# Editing a nanobody against a Bacillaceae histidine kinase

A tryptophan marks this binding site, set among helices that mix leucines with charged side chains. The target is a histidine kinase from Bacillaceae, possibly a single domain of it, and the binder is a nanobody. All structures and binding effects here are computed rather than measured, so they may be mistaken.

Target sequence: MEQRLEELREQLAPLCRSKAEEMALWGYDQVDPDLIWKVAAEDVRKKRTLKIHQVANAILSMKPNRLMDYLMKEMYRKK

Starting nanobody: QVQLQESGGGLVQAGGSLRLSCAASGQTFSIRYMGWFRQAPGKEREFVALILLRENITYYADSVQGRFTISRDNAETTVYLQMNSLKPEDTAVYYCAAYGARRTSPGSKLAYWGQGTQVTVSS

Structure prediction before any mutation:
Amino acid sequence: MEQRLEELREQLAPLCRSKAEEMALWGYDQVDPDLIWKVAAEDVRKKRTLKIHQVANAILSMKPNRLMDYLMKEMYRKK
Amino acid sequence: QVQLQESGGGLVQAGGSLRLSCAASGQTFSIRYMGWFRQAPGKEREFVALILLRENITYYADSVQGRFTISRDNAETTVYLQMNSLKPEDTAVYYCAAYGARRTSPGSKLAYWGQGTQVTVSS
Repeated sequence: MEQRLEELREQLAPLCRSKAEEMALWGYDQVDPDLIWKVAAEDVRKKRTLKIHQVANAILSMKPNRLMDYLMKEMYRKK
Repeated sequence: QVQLQESGGGLVQAGGSLRLSCAASGQTFSIRYMGWFRQAPGKEREFVALILLRENITYYADSVQGRFTISRDNAETTVYLQMNSLKPEDTAVYYCAAYGARRTSPGSKLAYWGQGTQVTVSS
């Protein structure tokens, strides 16, 4: 699982960067590529989404509210 | 606003080839990536291919890897899907999508979709 996650992270890094830039253009500048990847990795672990195109589709489908919800949970958890 | 127009679908025998086109028009300067999806009767829409327009990086579904090629026109915001070695299981309505368009009005969307073009592969 973890080796596959690192492979996917490397292959999908350009898409994560592009998605984060898209979110910034929409006014969500707190969304960075690392956040995009963290949310995608959640799908891989929970749904066993092991194929790159399934993870890519998950990244494409991410909506701002899901990303902001995840970010807020991360901020509270670190307290 | 972005409008997408697909073309190039049709009927073809197994082993044959088709080339789909998707022309984007309107406020296309901020589109960051475009892709192809397909939906067969009774199935969910599935990812086929994606291209990151600035990076020219591509991603494919395993089922089409090595047979399909997504590419772009440098002069226009148009993407293509070259489909080779077609199989009956490739039969579907193929949809073009565009992502990353800048929010320029209340009607702006995160993703824009074409109307679809039918591809039918006979055995």

Numbering runs sequentially along each chain, with no antibody scheme. Initially, the binder's CDR3 loop surrounds that tryptophan, target W26, while CDR1 faces target S18, E21 and E22. CDR2 covers target P14 and L15, and the framework reaches target H53, N57 and L60.

Every edit is to the binder. Each variant is built from and compared with the current lead, the best design so far.

## 1. Y99->K and R103->K

With Y99->K and R103->K in CDR3, the nanobody is far less likely to bind, by the model. Y99 rests against target L60 and R103 against target W26, but the variant cannot be placed reliably. Lysine may lack the flat surface these contacts need, though either edit could be responsible.

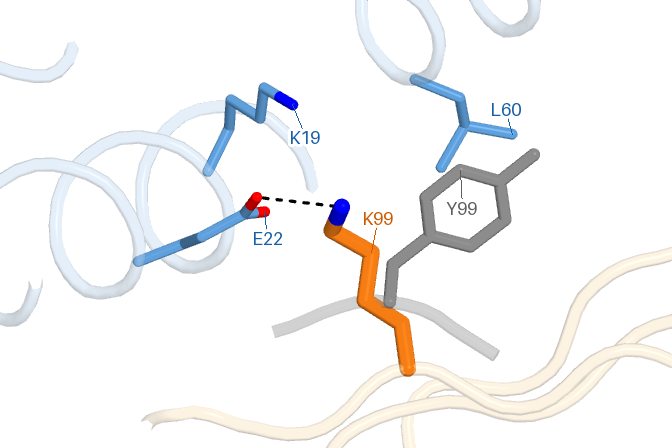
Y99->K near target K19, E22 and L60, with the old side chain gray, the new one orange and target residues blue. Here and below, any dashes link polar atoms that lie close in one sampled model; the text goes by what most predictions agree on, which may be fewer bonds.

## 2. R32->I and Y99->W

The calculation favors R32->I in CDR1 together with Y99->W. Position 32 gives up a salt bridge to target E21, and isoleucine instead nestles among target S18, E21, E22 and L25. W99 keeps target L60 and adds E22, while binder Y33 loses target L15. Broader packing plausibly outweighs the lost charge pair, but neither edit can take sole credit. Both enter the current lead.

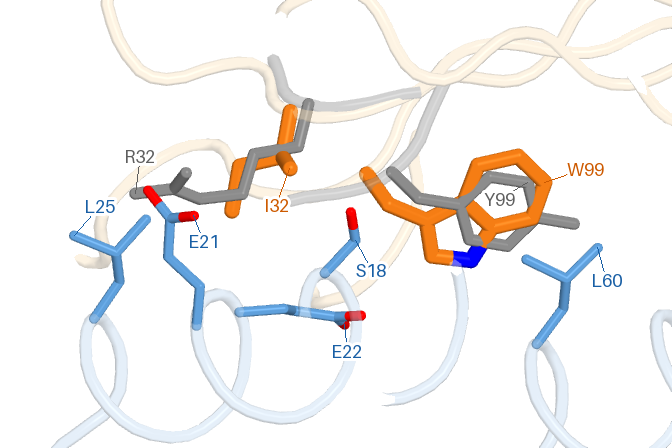
R32->I and Y99->W with target S18, E21, E22, L25 and L60.

## 3. L52->F and Y59->F

L52->F and Y59->F, both in CDR2, are strongly disfavored by the calculation. L52 sits on target P14 and L15. Y59 lies against target L12, L15 and I52 and hydrogen-bonds to the backbone of Q11 and L15. No dependable complex emerges, perhaps because one edit adds bulk while the other removes a hydroxyl.

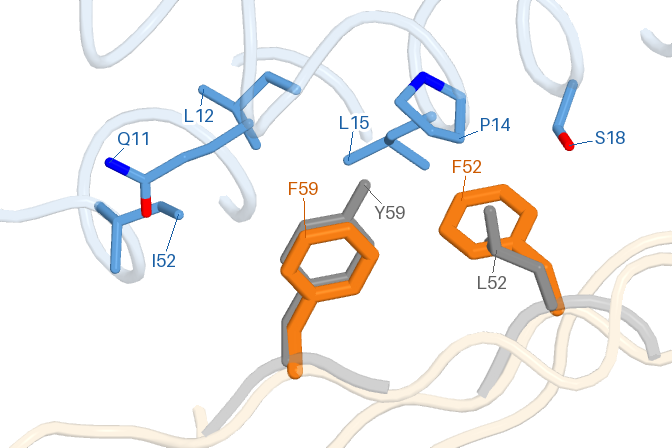
L52->F and Y59->F, laid onto the earlier design's pose, with target Q11, L12, P14, L15, S18 and I52.

## 4. S108->I

S108->I in CDR3 makes binding much less likely, by the model. The small serine touches target W26, whereas with isoleucine the binder's placement becomes uncertain. A hydrophobic group might seem a natural partner for tryptophan, but this branched one may not fit.

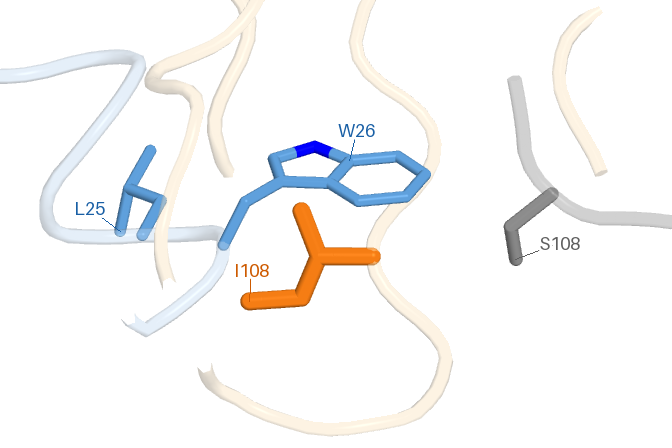
S108->I, laid onto the earlier design's pose, beside target L25 and W26.

## 5. G100->W

The calculation weighs heavily against G100->W in CDR3. Glycine only grazes target E22 and L25, and the variant yields no trustworthy complex. The loop may need glycine's backbone freedom, or simply lack room for an indole ring.

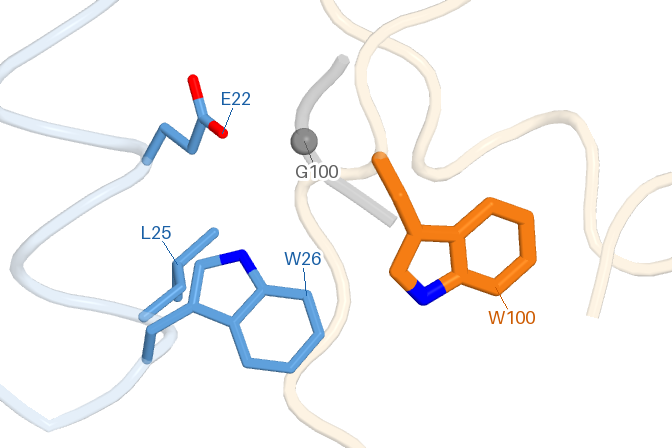
G100->W near target E22, L25 and W26.

## 6. Y33->W

Y33->W in CDR1 leaves the nanobody far less likely to bind, by the model. Tyrosine contacts target S18, E22 and L60 and hydrogen-bonds to E22. With tryptophan, no binding position is well defined, which suggests that an aromatic ring alone is not enough: shape and the hydroxyl may both matter.

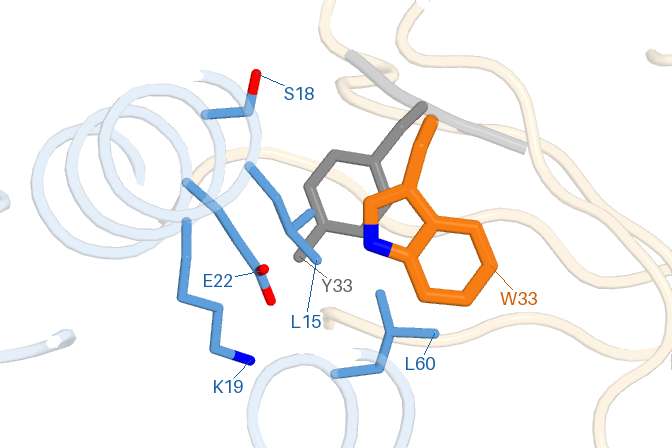
Y33->W, laid onto the earlier design's pose, with target L15, S18, K19, E22 and L60.

## 7. R54->K

For R54->K in CDR2, the modelled likelihood of binding is about unchanged. Arginine forms a salt bridge with target E21, which lysine only brushes. That bridge appears dispensable, at least while the positive charge remains. The current lead keeps R54.

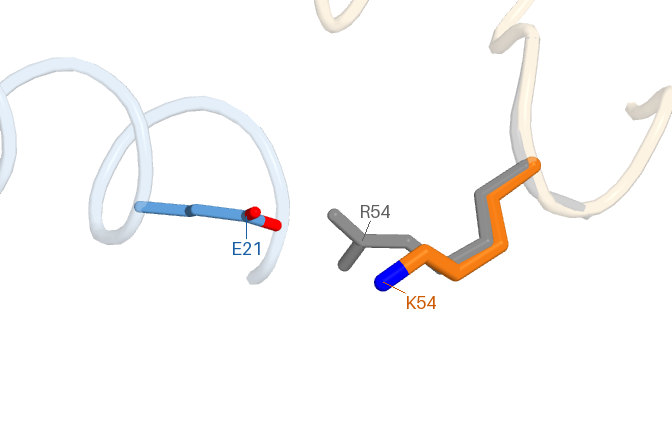
R54->K beside target E21.

## 8. S30->W

S30->W in CDR1 makes the nanobody more likely to bind, by the model. Serine scarcely reaches target L25, while tryptophan lies against it, plausibly shielding the leucine from water. Elsewhere, binder D62 gains a backbone hydrogen bond to target H53, and binder A101 loses one to target W26. W30 joins I32 and W99 in the current lead.

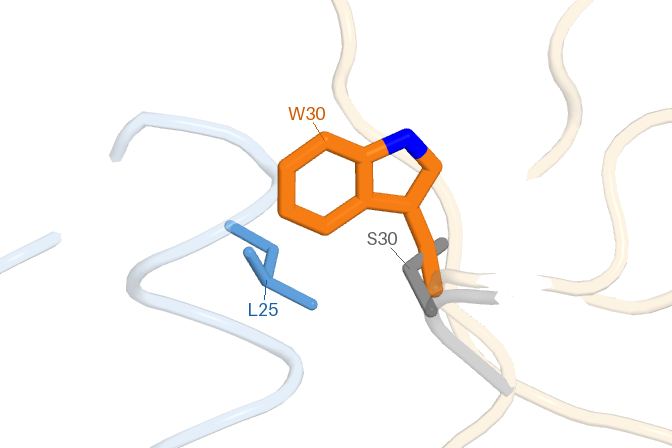
S30->W beside target L25.

## 9. W99->Y and R103->P

The pair W99->Y and R103->P is sharply disfavored by the calculation. Tyrosine retains target L60 but loses E22. Proline still meets target W26, yet the backbone hydrogen bond from position 103 to target L25 disappears. Proline has no amide hydrogen and restricts loop shape, which could explain that loss, though either edit may contribute to the outcome.

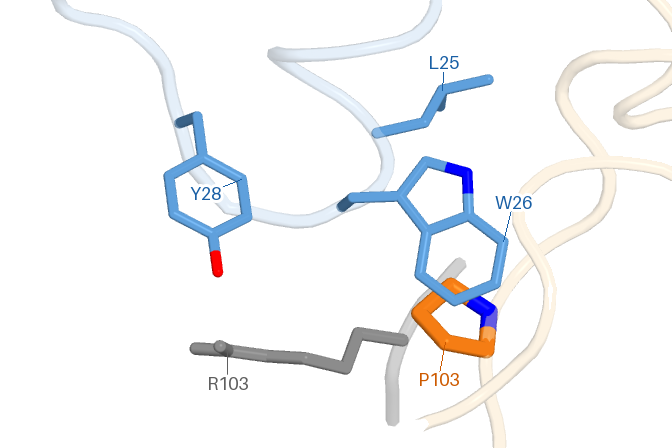
R103->P with target L25, W26 and Y28.

## 10. R102->V

By the model, R102->V in CDR3 lowers the likelihood of binding. Arginine skims target L25 and W26, and valine skims only L25. Such faint contacts do not readily explain the result. The current lead retains R102.

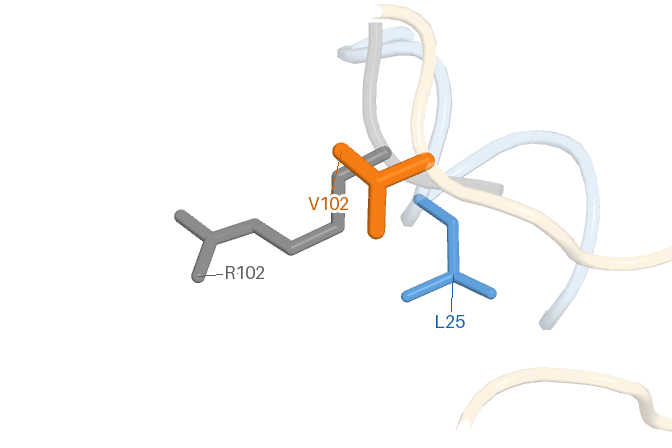
R102->V near target L25.

## 11. A101->M

A101->M in CDR3 is heavily disfavored by the calculation. Alanine makes glancing contact with target L25 and W26, and methionine settles against W26. However, binder E55 in CDR2 loses its salt bridge to target R17. The extra bulk may nudge the binder enough to cost more than it gains.

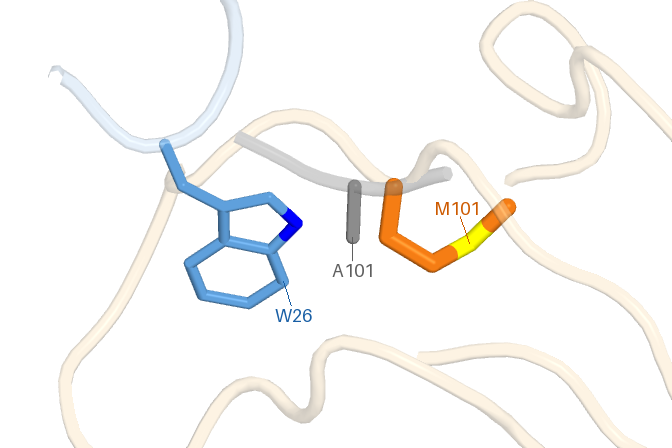
A101->M beside target W26.

## 12. W30->M and Y33->F

Combining W30->M and Y33->F makes binding far less likely, by the model. Methionine replaces the ring covering target L25, and phenylalanine lacks the hydroxyl for bonding to target E22. The resulting complex is too uncertain to interpret, and the two effects cannot be separated.

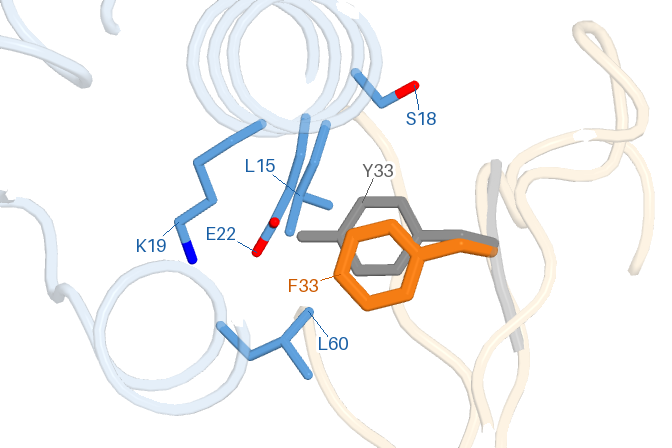
Y33->F, laid onto the earlier design's pose, with target L15, S18, K19, E22 and L60.

## 13. I32->V and R54->Y

The calculation strongly disfavors I32->V with R54->Y. The binder shifts: V32 leaves target S18, E21, E22 and L25 for Y28 and M68, while Y54 trades the salt bridge to target E21 for contact with Y28. In the framework, F47 loses target N57 and D62 loses target H53. The new contacts apparently do not make up for the original fit.

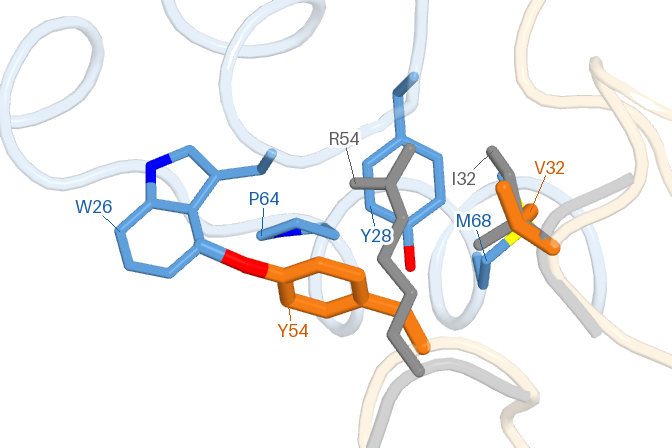
I32->V and R54->Y with target W26, Y28, P64 and M68, the old binder laid onto the new pose.

## 14. I32->F and E55->D

A variant carrying I32->F and E55->D is much less likely to bind, by the model. F32 keeps target E21, E22 and L25 but loses S18. The shorter D55 no longer bridges to target R17 and just grazes P14. Binder Y33 regains target L15, but F47 loses target L60, W99 loses target E22, and D62 loses its hydrogen bond to target H53. Added bulk, reduced reach or both may unsettle the interface.

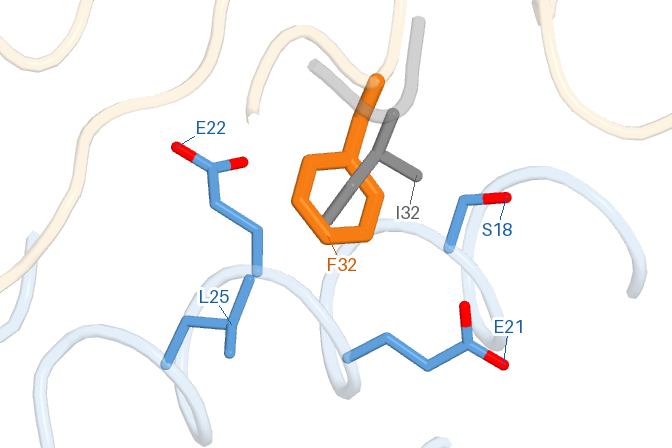
I32->F with target S18, E21, E22 and L25.

## 15. Y33->D and W99->V

Y33->D plus W99->V is disfavored by a wide margin in the calculation. Both original rings touch target E22 and L60, and without them no reliable complex forms. The smaller side chains probably leave a gap, and aspartate may repel the target glutamate.

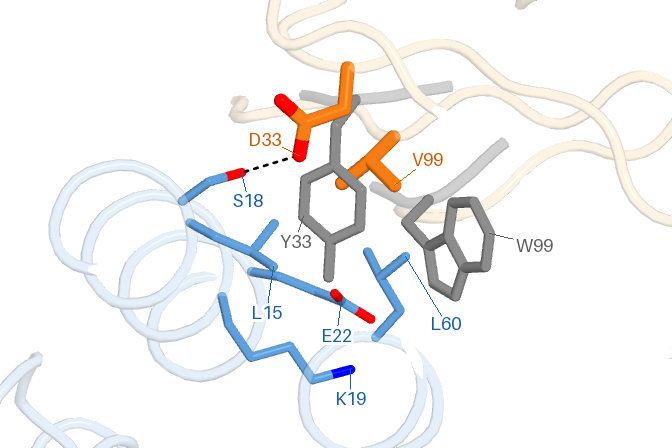
Y33->D and W99->V with target L15, S18, K19, E22 and L60.

## 16. Y33->V and L50->E

With Y33->V and L50->E, binding becomes far less likely, by the model, and the binder's position is unresolved. Valine cannot supply tyrosine's hydrogen bond to target E22. Glutamate puts a charge where CDR2's L50 meets target L15 and L60, a hydrophobic patch where burying it would probably be costly.

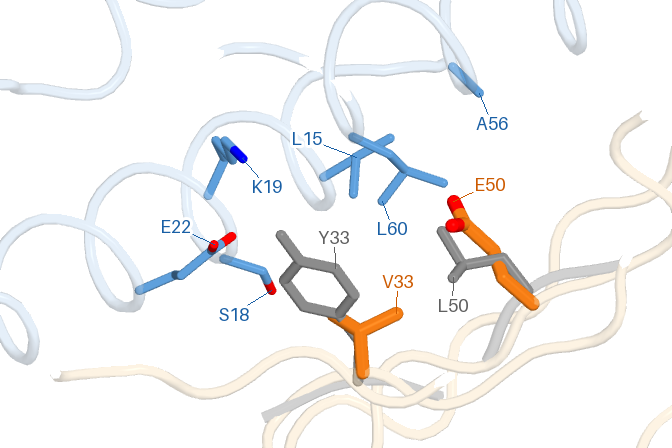
Y33->V and L50->E, laid onto the earlier design's pose, with target L15, S18, K19, E22, A56 and L60.

## 17. Y59->F

On its own, Y59->F is disfavored by the calculation. The ring still contacts target L12, L15 and I52, but the hydrogen bonds to the backbone of Q11 and L15 vanish, pointing to a useful role for the hydroxyl. The larger drop in variant 3 suggests that L52->F also hurts, although the leads differ.

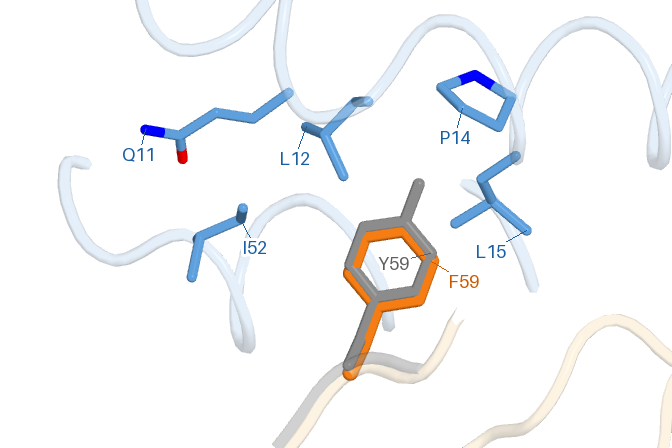
Y59->F with target Q11, L12, P14, L15 and I52.

## What this target wants from a binder

The best design is variant 8, carrying S30->W, R32->I and Y99->W. By the model, it is far more likely to bind than the starting nanobody, and its interface is predicted with confidence.

Final nanobody: QVQLQESGGGLVQAGGSLRLSCAASGQTFWIIYMGWFRQAPGKEREFVALILLRENITYYADSVQGRFTISRDNAETTVYLQMNSLKPEDTAVYYCAAWGARRTSPGSKLAYWGQGTQVTVSS

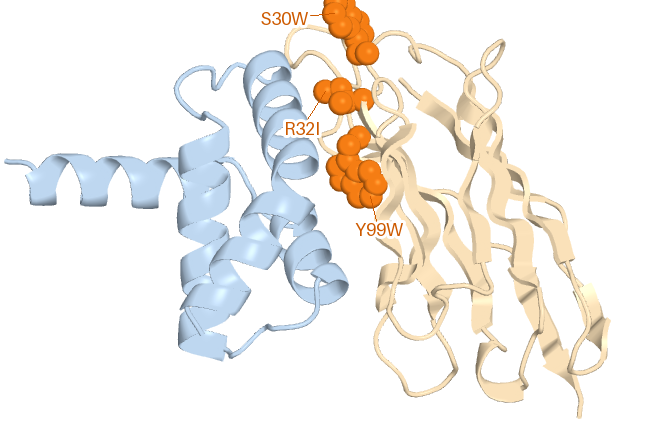
The whole final complex, with the target pale blue, the binder pale orange and side chains that differ from the start as orange spheres.

The predictions favor close hydrophobic coverage of the target helix running through S18 to L25. Binder W30 offers a broad ring to L25, while I32 and W99, supported as a pair, supply a branched side chain and another large ring around E22. They also favor tyrosines at binder positions 33 and 59, which combine packing with hydrogen bonds to target E22 and the target backbone, respectively.

Binder F47, L50 and L52 provide nonpolar cover for the target patch formed by P14, L15 and L60. Among the salt bridges, binder R54's link to target E21 appears expendable with lysine in its place, whereas binder E55's link to target R17 may be worth preserving.

Near target W26, the predictions favor keeping binder G100, A101 and S108 small and retaining R102 and R103. They argue against crowding that loop, removing the tyrosine hydroxyls or, less certainly, placing charge against the target's leucines.